Interviewer: The target is a bacterial acylphosphatase: MKTMHAIVSGRVQGVGFRFFVENKASSLGLKGWVRNLRSGQVEVLATGKQEDLENLRHALGSGPPLSHVADLEVDWDSPPSQDSFHTRPTA
The starting design is an 89-residue minibinder: MLTKKDEKELKELEKILKKIEKESKDEKTIAKRQLKVLKKFMKKHKGRTPEAEAVFKRYEKKLKDVIKYGDPDFDPEAFYYFAYEVLSQ

Computed backbone of the complex, before any changes:
Amino acid sequence: MKTMHAIVSGRVQGVGFRFFVENKASSLGLKGWVRNLRSGQVEVLATGKQEDLENLRHALGSGPPLSHVADLEVDWDSPPSQDSFHTRPTA
Amino acid sequence: MLTKKDEKELKELEKILKKIEKESKDEKTIAKRQLKVLKKFMKKHKGRTPEAEAVFKRYEKKLKDVIKYGDPDFDPEAFYYFAYEVLSQ
């Protein structure tokens, strides 16, 4: 089990990004959360098997069809989440 | 891959969704109107794949929760993504 923390930058809010992430992460059996940041970015924390996290990471780089992902920052230093994948309030 | 028919349907859907957002004063009204559009879309695309059916149920629940409780973070553009995902199956 590993934990991925990602910050997604670009045209990523108001384009269905959070629902896209929630849907992909749930289908992969990942735990964690997604939220909008007031900076205009999307933040993702996901806990699960390495191969499933890599699949999510690949999906984040593409995004939903109306989005444009300009940058994807990933780190592996975050504490795990044990919660079913969900959307959190904007921070 | 989307067909030309699917692309035309998405374009017409986008027009409907933008009109709903422009005319509606709050997220609950948007969600109510989107739920009506969702039900017509679900009926038209019934039985595509188990994955598509799961996406339908998840988005329907999201709209019903917004109608009942409100959601200041509601993203009405999520409808377009869900429709795109269904048609791409």
């Amino acid at each position: 089990m590993k934990t991925m923390h990602a910050i997604v930058s670009g045209r990523v809010q108001g384009v269905g990004f959070r629902f896209f992430v929630e849907n992909k992460a749930s289908s992969l059996g990942l735990k964690g959360w997604v939220r909008n940041l007031r900076s205009g970015q999307v933040e993702v924390l996901a806990t699960g098997k390495q191969e499933d996290l890599e699949n999510l990471r690949h999906a984040l780089g593409s995004g939903p069809p109306l989005s444009h992902v300009a940058d994807l920052e990933v780190d592996w230093d975050s504490p795990p989440s044990q919660d079913s994948f969900h959307t959190r309030p904007t921070a | 891959m989307l067909t030309k028919k699917d692309e035309k349907e998405l374009k017409e859907l986008e027009k409907i969704l933008k009109k709903i957002e422009k005319e509606s004063k709050d997220e609950k009204t948007i969600a109510k109107r989107q739920l009506k559009v969702l039900k017509k879309f679900m009926k038209k695309h019934k039985g595509r794949t188990p994955e598509a059916e799961a996406v339908f149920k998840r988005y329907e629940k999201k709209l019903k929760d917004v109608i009942k409780y409100g959601d200041p973070d509601f993203d009405p553009e999520a409808f377009y993504y869900f429709a795109y995902e269904v048609l791409s199956q």
Where do they meet?

Designer: Binder helices 3 and 4 surround F19 on a target helix. Helix 4 also reaches the target's P64 to L66 loop, while the binder loop before it meets target G14, G16, R18 and T90. All structures and outcomes here are predicted, not measured.

Interviewer: How does the binder fare with Y to V at position 59 and Y to F at 81?

Designer: It scores far below the start, with no reliable pose. Both tyrosines touch target F19, and Y81 also meets F20 and P64. Losing one's ring or the other's hydroxyl could be responsible.

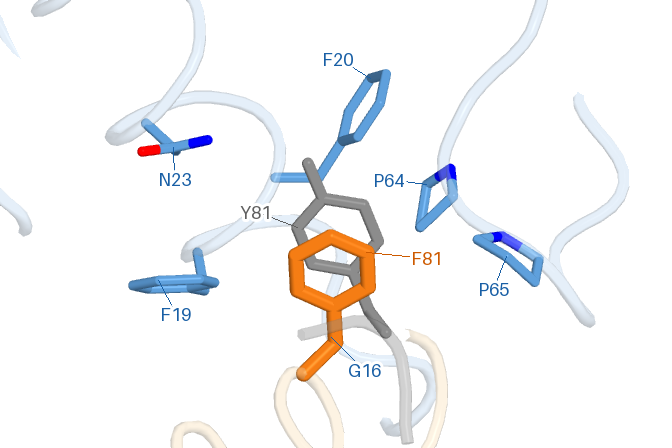
Y to F at position 81 near target F19, F20 and P64, with the old side chain gray, the new orange and the target blue. Dashes in these pictures mark polar contacts in a single prediction; the text goes by what most predictions agree on, which may be fewer bonds.

Interviewer: And R to F at position 58 with D to Q at 73?

Designer: Computed binding goes down sharply, and placement becomes uncertain. Phenylalanine cannot reproduce R58's hydrogen bond to target N23, and D73's bonds to target R18 and T90 may also suffer.

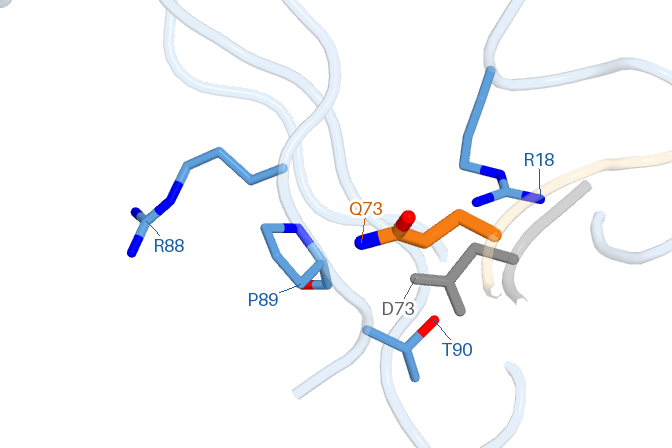
D to Q at position 73, overlaid on the earlier pose, near target R18 and T90.

Interviewer: What about D to Q at position 73 alone?

Designer: That also scores far below the start, without a dependable pose. This loop position probably needs its negative charge beside target R18.

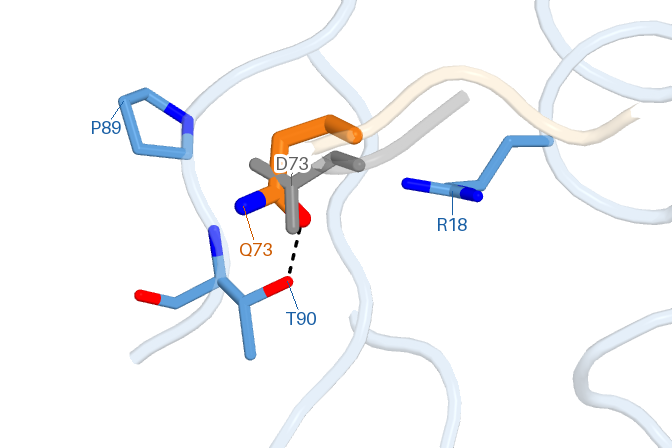
D to Q at position 73, with target R18, P89 and T90.

Interviewer: E to F at position 77?

Designer: Predicted affinity increases greatly, making this variant the incumbent. In helix 4, glutamate touches target G14 and V15, phenylalanine only V15. Binder D75 gains a hydrogen bond to V15's backbone, and binder Y80 reaches target P65. Removing a charge beside nonpolar V15 plausibly helps.

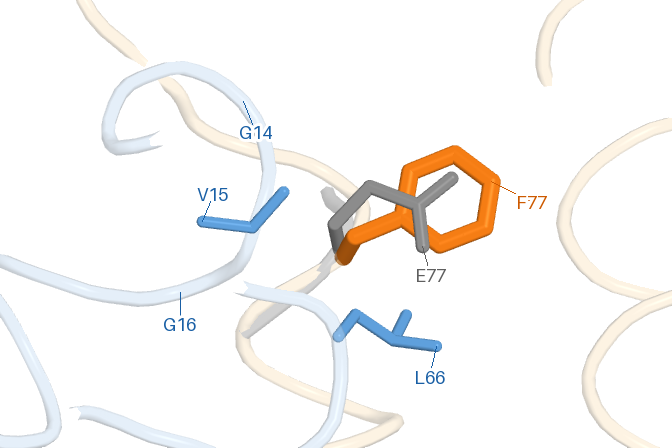
E to F at position 77, beside target G14 and V15.

Interviewer: R to S at position 58, plus Y to R at 81?

Designer: The modelled interaction gets much weaker, with no trustworthy pose. Serine likely falls short of target N23, while arginine brings charge to target F19, F20 and P64, a nonpolar patch.

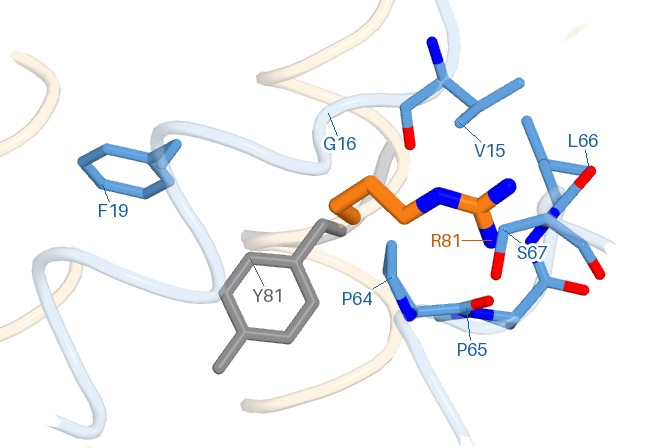
Y to R at position 81, overlaid on the earlier pose, near target F19 and P64.

Interviewer: D to H at position 73 and Y to V at 81?

Designer: They are expected to hurt badly. No clear pose emerges, but the pair removes both the acid near target R18 and the ring against target F19 and F20.

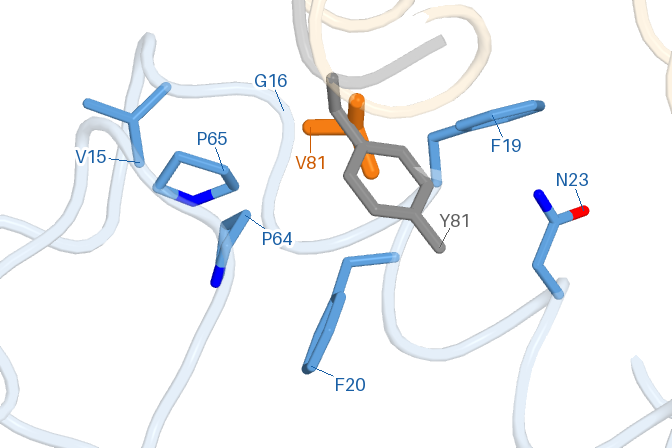
Y to V at position 81, facing target F19, F20 and P64.

Interviewer: D to S at position 75 with Y to W at 81?

Designer: Predicted affinity decreases steeply, leaving the pose unresolved. Binder D75 hydrogen-bonds to the backbone of target V15 and G16. Serine may not manage that, or tryptophan may crowd Y81's patch.

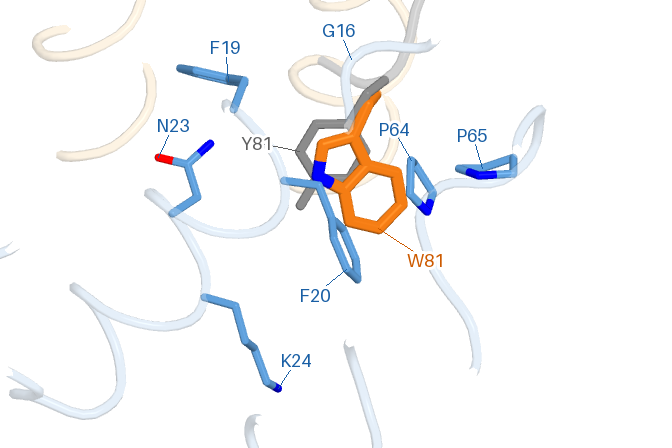
Y to W at position 81, near target F19, F20 and N23.

Interviewer: F to V at position 77 and Y to L at 84?

Designer: This variant scores below the incumbent. Valine keeps target V15 and adds G14, leucine keeps target P65, and binder F82 gains target F19. However, binder Y80 loses P65, so helix 4 may sit less well.

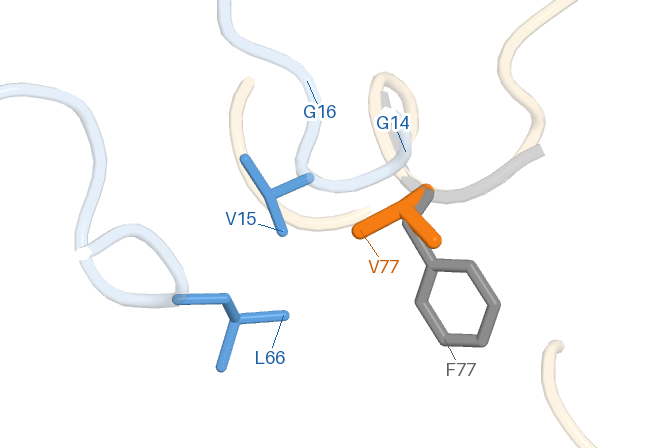
F to V at position 77, beside target G14 and V15.

Interviewer: R to I at position 58, with Y to M at 84?

Designer: Computed binding goes far down, and the binder has no assured placement. Isoleucine cannot hydrogen-bond to target N23 as arginine does, and methionine removes a ring from target P65. Either could matter.

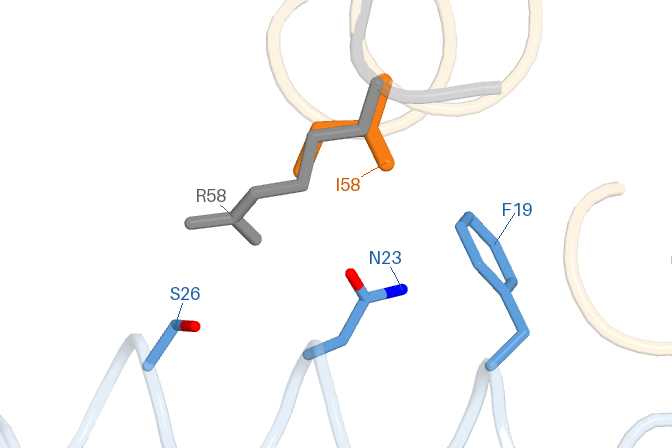
R to I at position 58, overlaid on the earlier pose, near target F19, N23 and S26.

Interviewer: D to E at position 73?

Designer: The modelled interaction gets weaker. Glutamate keeps the hydrogen bonds to target R18 and T90, adding a salt bridge with R18 and packing against P89 and T90. Binder V55 loses target F19, though, which may outweigh those gains.

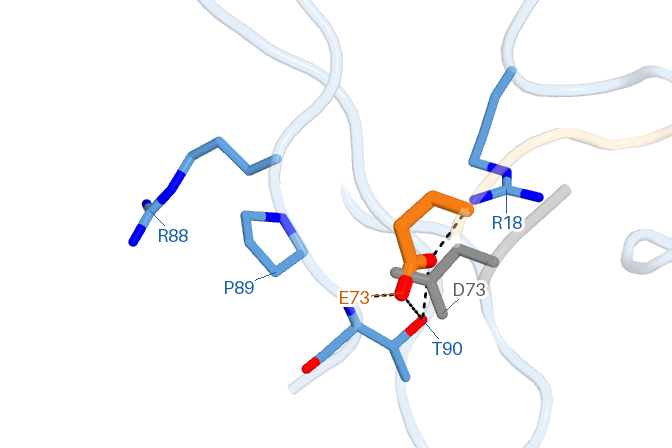
D to E at position 73, among target R18, P89 and T90.

Interviewer: D to A at position 75 and Y to F at 80?

Designer: The pair scores far below the incumbent, with no reliable pose. Alanine lacks the carboxylate that suits the target backbone at V15 and G16, though Y80's lost hydroxyl near target P65 and L66 may contribute.

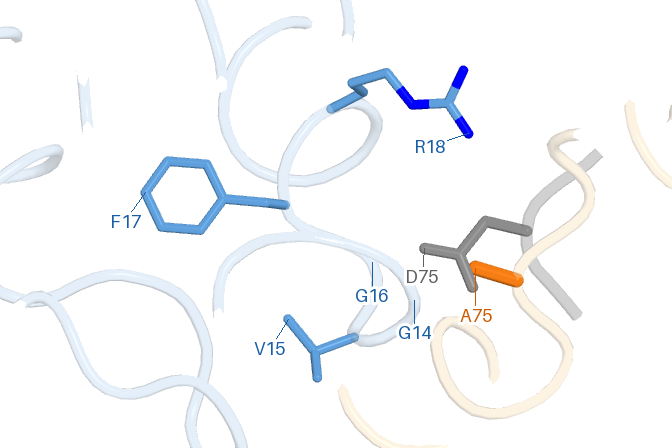
D to A at position 75, along target G14 to R18.

Interviewer: D to S at position 75, plus F to I at 77?

Designer: Predicted affinity decreases greatly, and the pose is uncertain. Isoleucine stays nonpolar for target V15, so I suspect the loss of D75's hydrogen bonds, although no variant isolates it.

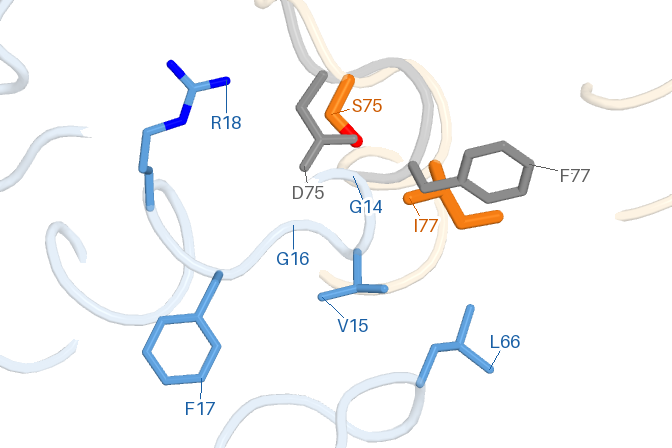
D to S at position 75 and F to I at 77, near target G14, V15 and G16.

Interviewer: M to G at position 1 with F to A at 77?

Designer: Computed binding goes up substantially, and both changes enter the incumbent. Neither residue at position 1 steadily touches the target. Alanine keeps target V15, while target N23 gains packing from binder V55 and a hydrogen bond from Y81. Less bulk at 77 may let the helices settle, but the two effects aren't separated.

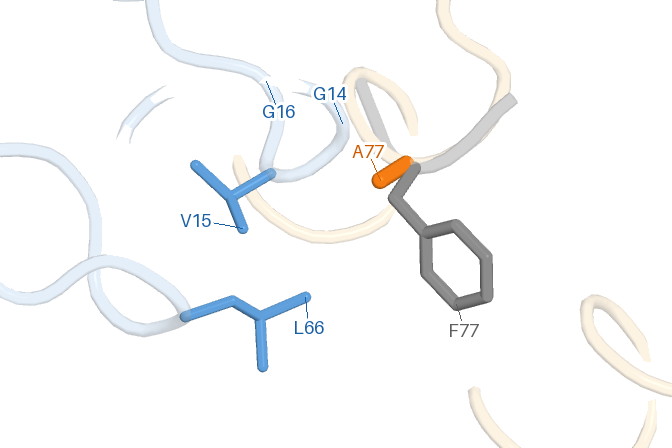
F to A at position 77, near target V15 and L66.

Interviewer: A to N at position 78?

Designer: It is expected to hurt. Both residues touch target F19, and binder K62 gains a salt bridge to target E22. A larger, polar amide probably suits F19's ring less than a methyl does.

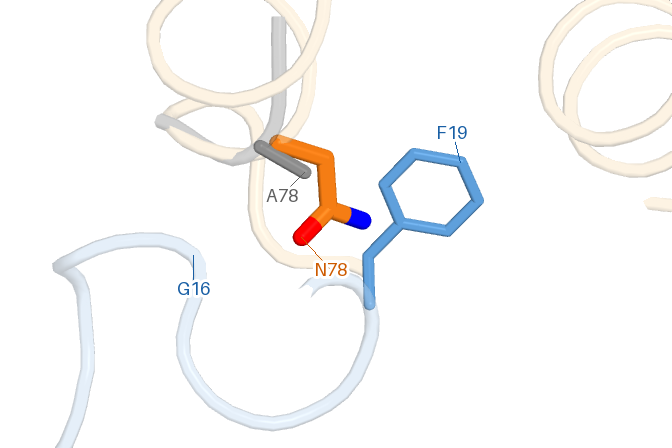
A to N at position 78, beside target G16 and F19.

Interviewer: R to K at position 48?

Designer: Predicted affinity is essentially unchanged, so the incumbent stays. This loop position remains positive and makes no lasting target contact. Binder K62 bridges to target E22, without evident benefit.

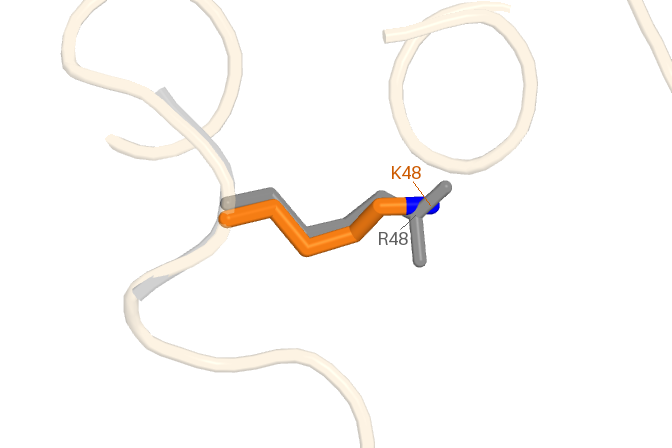
R to K at position 48, with no target residue near enough to draw.

Interviewer: Y to D at position 59 and E to N at 85?

Designer: The modelled interaction gets far weaker, with no convincing pose. Aspartate replaces a ring against target F19 with a charge, and asparagine cannot keep E85's salt bridge to target K24. Both are plausible costs.

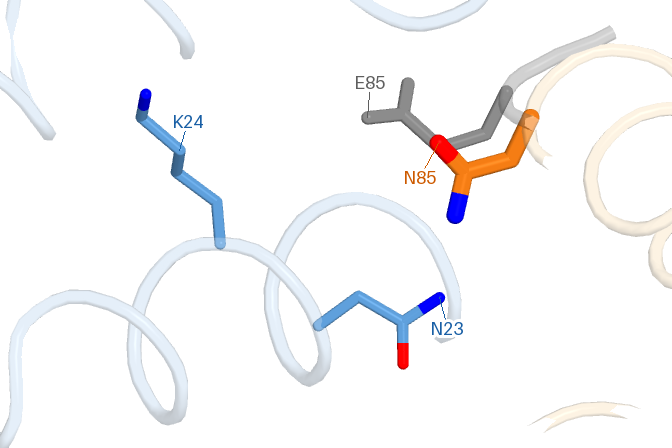
E to N at position 85, near target N23 and K24.

Interviewer: D to E at position 73 with F to V at 82?

Designer: This variant scores above the incumbent and replaces it. Glutamate again adds the salt bridge to target R18 and contact with P89 and T90. In helix 4, V82 rests against target F19, which F82 only grazes, and Y81 gains target P65. Since E73 alone scores lower, valine may make the difference, but that comparison lacks G1 and A77.

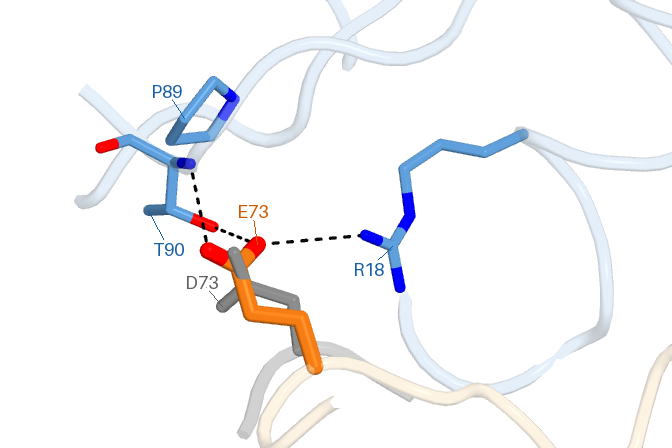
D to E at position 73, facing target R18, P89 and T90.

Interviewer: Which design leads overall?

Designer: That one, carrying G1, E73, A77 and V82. It scores far above the start, with a confidently predicted interface: GLTKKDEKELKELEKILKKIEKESKDEKTIAKRQLKVLKKFMKKHKGRTPEAEAVFKRYEKKLKDVIKYGDPEFDPAAFYYVAYEVLSQ

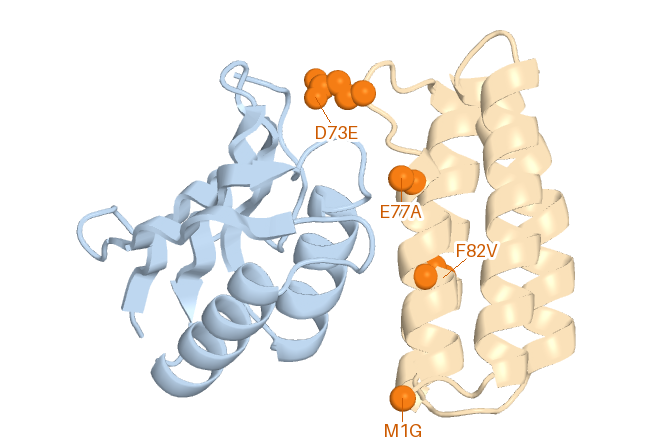
The final complex, with the target pale blue, the binder pale orange and side chains differing from the start as orange spheres.

Interviewer: What does this target want from a binder?

Designer: The predictions favor enclosing target F19 with binder V55, Y59, A78, Y81 and V82, while R58 and Y81 hydrogen-bond to target N23. Binder Y80 and Y84 cover target P65, and E85 pairs with target K24, though these aren't tested singly. In the binder loop, they favor an acid at 73 for target R18 and T90, and aspartate at 75 for the backbone of V15 and G16. Position 77 does best nonpolar, with alanine in the top design. They argue against a neutral amide at 73 or 78 and, from paired changes only, against replacing R58, Y59, D75 or Y81.